# Nanobody mutations against ribosomal protein S6

A surface that mixes exposed hydrophobic groups with charges asks a binder to cover the former without stripping the latter of polar partners. This site on ribosomal protein S6, from an unclassified Cryptomonas, poses that problem across a helix, a loop and neighboring strands. All structures and outcomes here are computed, and none has been tested experimentally.

Target sequence: MNVKNLSVVSYETVYLIKPDVSEEQLFKIIEHYQDMLMERGAKNIIVQNRGRRNLKYPIKKIKDSIYIQMNYDANGESVRLFEHSMKISEHVVRYLTVRCF

Starting nanobody: QVQLVESGGGLVQPGGSLRLSCAASGFTFKYIFFNWYRQVPGQGLEWVTSILSKGSATYADSVKGRFTVSRDNPKSTVSLQMNSLKPEDTGVYYCMATQFGVYSEYHWGQGTQVTVSS

Modelled complex:
């Protein structure tokens, strides 16, 4: 297979947002992360709001969260920077990224 | 009831231009992300471009520099200007929207045919 004809590697990130955000705040958080990835060259970004779900184990007394899934094509450096941004965010409880190759 | 209707497709010679339009109704246009996808014969769907509510856009490498996506929030429309068309651009073009709130859903139009024939 000619790797040069493939644009980037596909990833899936699920991130959990505290449930006390408003609909407007949720939209701005999602748009911020989309814009961050786009600014770094990510392509084919698809975002799903998977809804509010109970956590199996509460984190800092948070019993449920809003699950957001993003699928995107990007390089590994962009993923690392995206994950760092989520790590330091006051709104994101947890995140997990997997490669979808 | 959310509806997306694409229009503007047609037959064009290589090097020509077309402008596709996607008319959206049944939801608040402000909080919607739009995408254009195309289905090339014999292949799956190919992502073409995305545009955020604030107007930022990205493009597939195959169309970058030739295609421009824009949105007109007062008219609830998204447009795709396609210049320097190639036979490889032939396909059915779909507008897809994601509306965010407590639950999100993907909404697809029925597609518009673009044929670039030498």
């Amino acid at each position: 297979m000619n790797v040069k004809n493939l644009s980037v590697v596909s990833y899936e990130t699920v991130y959990l947002i505290k449930p006390d955000v408003s609909e407007e705040q949720l939209f701005k958080i999602i748009e911020h992360y989309q814009d961050m990835l786009m600014e770094r060259g990510a392509k084919n970004i698809i975002v799903q709001n998977r809804g509010r779900r109970n956590l199996k184990y509460p984190i800092k007394k948070i019993k449920d969260s809003i699950y957001i899934q993003m699928n995107y094509d990007a390089n590994g450096e962009s993923v690392r920077l995206f994950e760092h941004s989520m790590k330091i965010s006051e709104h994101v409880v947890r995140y997990l990224t997997v490669r979808c190759f | 009831q959310v509806q997306l209707v694409e229009s503007g497709g047609g037959l064009v010679q290589p090097g020509g231009s077309l402008r596709l339009s996607c008319a959206a109704s049944g939801f608040t246009f402000k909080y919607i992300f739009f995408n254009w996808y195309r289905q090339v014969p014999g292949q799956g769907l190919e992502w073409v471009t995305s545009i955020l509510s604030k107007g930022s856009a990205t493009y597939a490498d195959s169309v970058k520099g030739r295609f421009t996506v824009s949105r007109d929030n007062p008219k609830s429309t998204v447009s795709l200007q396609m210049n320097s068309l190639k036979p490889e651009d032939t396909g059915v073009y779909y507008c897809m929207a994601t509306q965010f709130g407590v639950y999100s859903e993907y909404h697809w139009g029925q597609g518009t045919q673009v044929t670039v024939s030498s």

Numbering is sequential along each chain, not by an antibody scheme. Mutations always refer to the binder, and each design is built on and compared with the running best, initially the starting nanobody.

## Design 1: K54R

With K54R, predicted affinity falls. Lys54 in CDR2 lies against target Glu31 and forms a salt bridge with target Asp35. Arginine keeps the charge, but its bulkier tip may fit poorly; the variant has no reliable pose to confirm this.

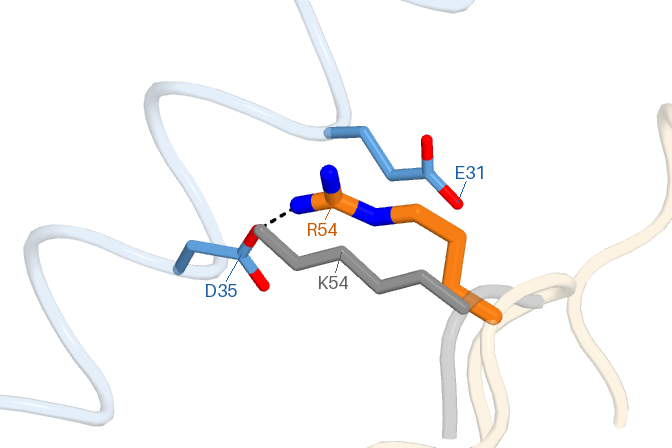
K54R beside target Glu31 and Asp35, with the old side chain gray, the new one orange and target residues blue. Here and below, any dashes link polar atoms that lie close in one sampled model; the text goes by what most predictions agree on, which may be fewer bonds.

## Design 2: S53G+Y59H

S53G+Y59H lowers predicted affinity. In CDR2, Ser53 hydrogen-bonds to target Glu31 and touches target Phe27, while the Tyr59 backbone bonds to target Lys43. Glycine removes the serine hydroxyl, a plausible cost, but the binding mode becomes uncertain and either mutation could be responsible.

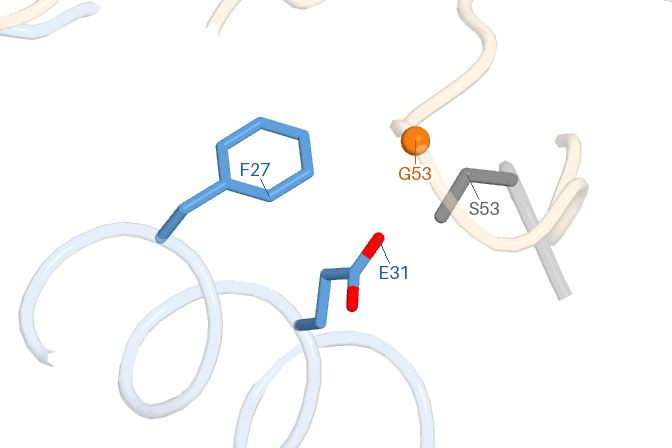
S53G with target Phe27 and Glu31.

## Design 3: Y31Q+Y106E

Predicted affinity drops for Y31Q+Y106E. Tyr31 in CDR1 rests on target Phe27, and Tyr106 in CDR3 covers target Ile46 and Gln48 while bonding to the target's Val47 backbone. Polar replacements for both rings probably cover these surfaces less well, though no dependable complex emerges.

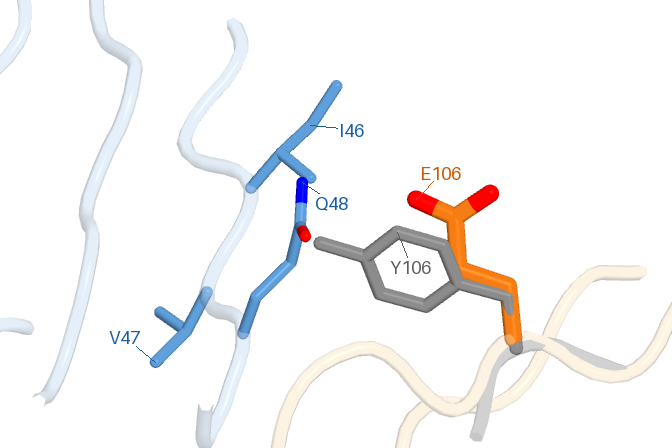
Y106E laid onto the earlier pose, with target Ile46, Val47 and Gln48.

## Design 4: F33Y+S53I

For F33Y+S53I, predicted affinity declines. Phe33 in CDR1 sits against the target helix at Phe27, Ile30, Glu31 and Gln34. Tyrosine enlarges this residue while isoleucine removes the hydroxyl at binder position 53. Crowding is conceivable, but the pose is too uncertain to tell.

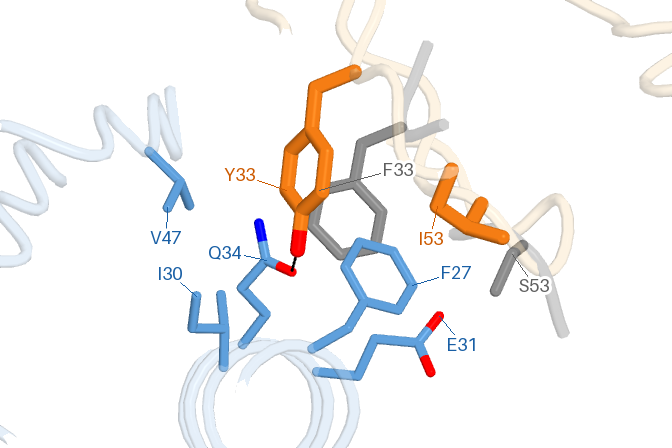
F33Y+S53I with target Phe27, Ile30, Glu31, Gln34 and Val47.

## Design 5: F33L+S56A

F33L+S56A reduces predicted affinity. Leucine replaces the flat ring against the helix with a branched group, and alanine replaces a CDR2 serine that only grazes target Asp35 and Met38. The variant cannot be placed reliably, leaving the cause open.

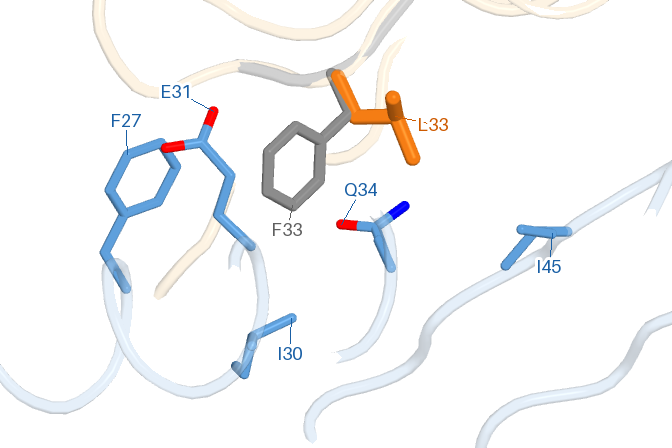
F33L laid onto the earlier pose, with target Phe27, Ile30, Glu31, Gln34 and Ile45.

## Design 6: K54S+T58N

With K54S+T58N, predicted affinity rises sharply, making this the running best. Ser54 gives up the salt bridge to target Asp35 but keeps the backbone bond to target Glu31. Asn58 in CDR2 retains threonine's contact with target Met38 and adds a hydrogen bond to the target's Ala42 backbone. Binder Tyr103 also gains contact with target Arg50. The amide may anchor CDR2 to the target loop, although neither mutation is tested alone.

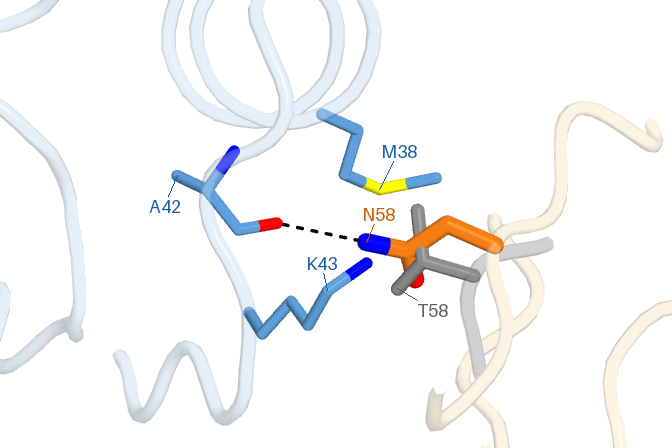
T58N with target Met38, Ala42 and Lys43.

## Design 7: K30H+N58G

Predicted affinity falls with K30H+N58G. Position 30 in CDR1 only brushes target Phe27 as either residue. Gly58 loses the bond to target Ala42 and most contact with target Met38, and binder Ser54 loses its backbone bond to target Glu31. Loosening of CDR2 seems the likelier cause.

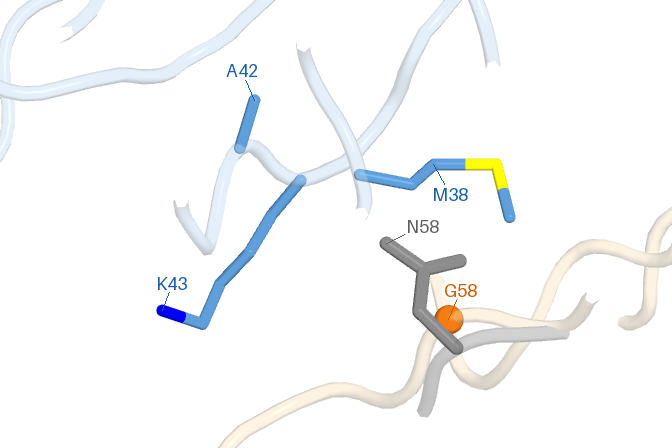
N58G with target Met38, Ala42 and Lys43.

## Design 8: S53R+V102S

S53R+V102S leaves predicted affinity about level and is not carried forward. Arg53 trades serine's side-chain bond to target Glu31 for a salt bridge with target Glu24, which binder Tyr31 now also bonds to. In CDR3, Ser102 lacks valine's backbone bond to target Asn49. Gains and losses may cancel.

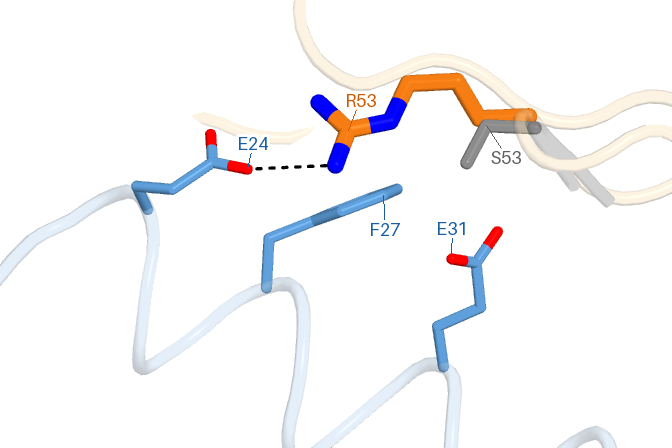
S53R with target Glu24, Phe27 and Glu31.

## Design 9: F100V+Y103R

Predicted affinity rises for F100V+Y103R, which becomes the running best. In CDR3, Phe100 contacts target Phe27 and Ile30, whereas the smaller Val100 settles against target Val47. Arg103 gives up tyrosine's packing with target Arg50 and Gly51 and merely skims target Asn49, to which binder Val102 loses its backbone bond. These contacts do not explain the gain.

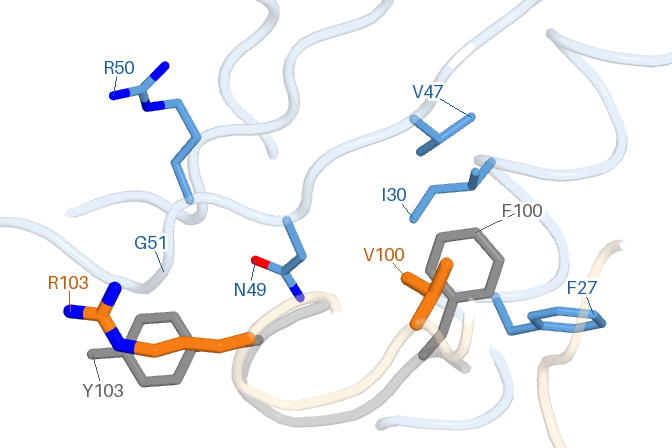
F100V+Y103R with target Phe27, Ile30, Val47, Asn49, Arg50 and Gly51.

## Design 10: S54I+Y106E

S54I+Y106E brings a steep fall in predicted affinity, with no trustworthy pose. Isoleucine puts hydrophobic bulk where Ser54 lightly touches target Glu31, and glutamate again replaces the ring covering target Ile46 and Gln48. Both designs containing Y106E lose ground, suggesting that the ring matters, but each has another mutation.

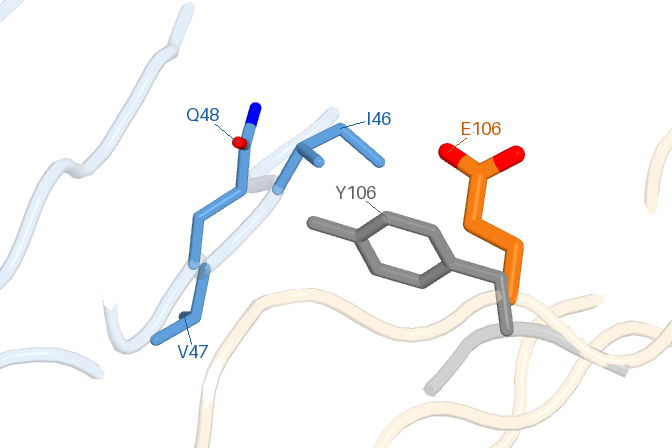
Y106E laid onto the earlier pose, with target Ile46, Val47 and Gln48.

## Design 11: F33H+S53G

With F33H+S53G, predicted affinity falls substantially. Histidine puts a more polar ring against the target helix, and glycine again removes the hydroxyl that bonds to target Glu31. The placement is unresolved, and the two effects cannot be separated.

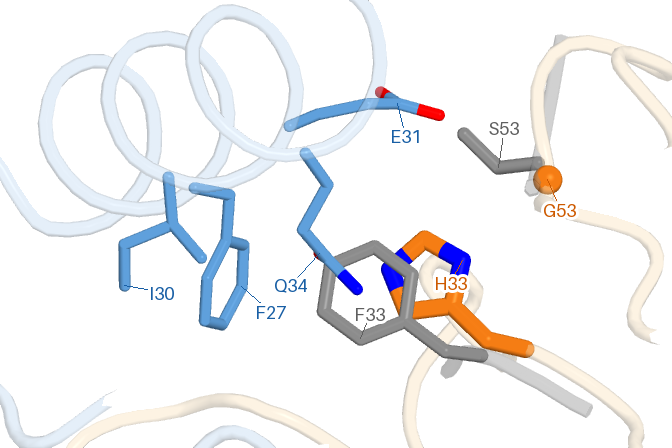
F33H+S53G with target Phe27, Ile30, Glu31 and Gln34.

## Design 12: F33M

F33M lowers predicted affinity. Met33 keeps contact with target Gln34 but loses the ring's packing with target Phe27, Ile30 and Glu31, while binder Tyr31 loses contact with target Glu23. Methionine apparently surrenders packing without offering a polar interaction in return.

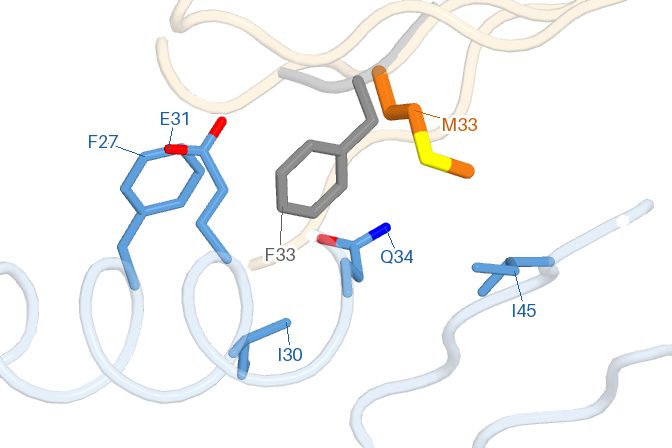
F33M with target Phe27, Ile30, Glu31, Gln34 and Ile45.

## Design 13: F33N

With F33N, predicted affinity rises, and this design becomes the running best. Asn33 replaces the ring's packing with a hydrogen bond to target Gln34. Further bonds link binder Asn35 to the target's Ile45 backbone, binder Ser53 to target Gln34, and binder Ser54 to target Asp35. Binder Tyr31 and Leu52 shed some packing. The short amide seems to permit a polar network that repays the lost contact, as methionine does not.

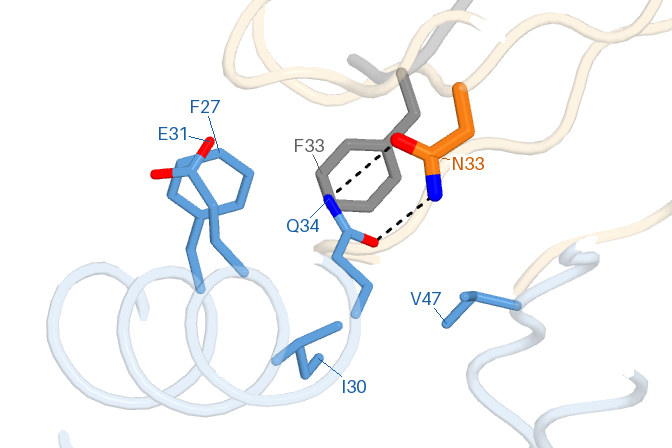
F33N with target Phe27, Ile30, Glu31, Gln34 and Val47.

## Design 14: Y31I+M96V

Predicted affinity drops steeply for Y31I+M96V. Ile31 scarcely reaches target Phe27, and the shorter Val96 in CDR3 loses methionine's contact with target Ile46. Binder Lys30 and Ile32 now meet the helix, while binder Asn33 and Ser53 lose their bonds to target Gln34. A shift of CDR1 may disrupt the polar network.

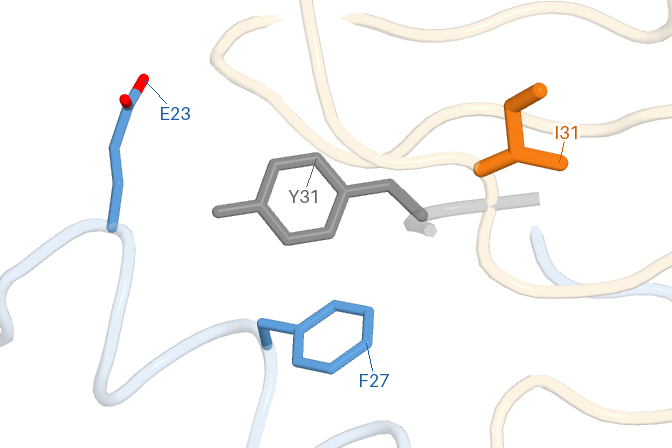
Y31I with target Glu23 and Phe27.

## Design 15: V100D+G101A

V100D+G101A causes a large fall in predicted affinity and leaves the pose in doubt. Val100 lies against target Phe27 and Ile30 in the running best, a hydrophobic setting likely to disfavor aspartate. Alanine may also restrict CDR3 where Gly101 passes target Glu23, Leu26 and Asn49.

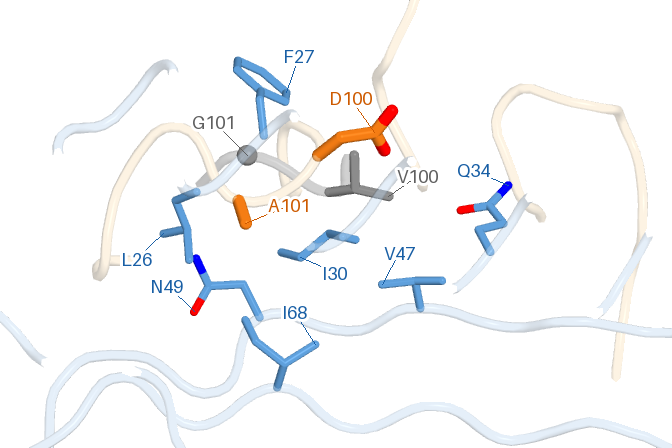
V100D+G101A with target Leu26, Phe27, Ile30, Gln34, Val47, Asn49 and Ile68.

## Design 16: A57L+V102H

For A57L+V102H, predicted affinity falls. Both larger side chains remain peripheral, Leu57 in CDR2 near target Met38 and His102 in CDR3 near target Asn49. Binder Thr98 loses its bond to the target's Val47 backbone, so the cost may be indirect.

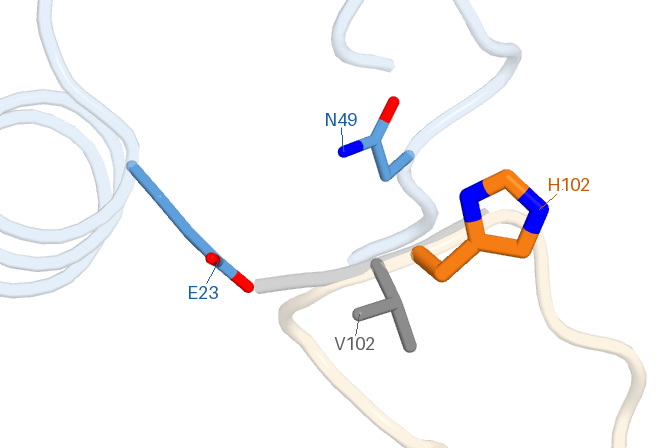
V102H with target Glu23 and Asn49.

## The final design

Design 13 is the overall best, carrying F33N+K54S+T58N+F100V+Y103R. Its predicted affinity is far above that of the start, and its interface is modelled with confidence.

Final nanobody: QVQLVESGGGLVQPGGSLRLSCAASGFTFKYINFNWYRQVPGQGLEWVTSILSSGSANYADSVKGRFTVSRDNPKSTVSLQMNSLKPEDTGVYYCMATQVGVRSEYHWGQGTQVTVSS

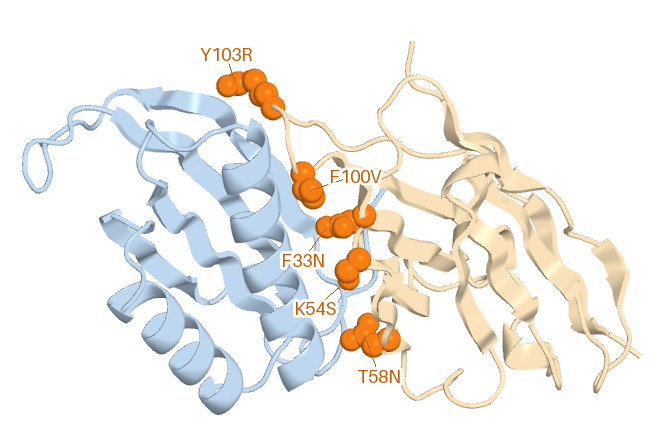
The final complex, with the target pale blue, the binder pale orange and the mutated side chains as orange spheres.

## What this target wants from a binder

Along the helix, the predictions favor small hydrogen-bonding side chains: binder Asn33, Ser53 and Ser54 engage target Glu31, Gln34 and Asp35. Binder Asn58 rests on target Met38 and bonds to the target's Ala42 backbone. Only at position 33 is a gain traced to a single mutation.

The favored design also covers hydrophobic patches, with binder Tyr31 and Val100 at target Phe27, Leu52 at target Met38, and Met96 and Tyr106 at target Ile46. Binder Asn35, Thr98, Arg103 and Ser104 bond to the target backbone between Ile45 and Arg50, although binder Arg103 sits near the like charge of target Arg53. Framework Tyr37, Trp47 and Asp61 hold the target loop at Lys43 and Asn44.

The predictions disfavor methionine at binder position 33 and arginine at 54. Less certainly, because these mutations come in pairs, they argue against glycine at 53 or 58, acidic residues at 100 or 106, and loss of the ring at 31.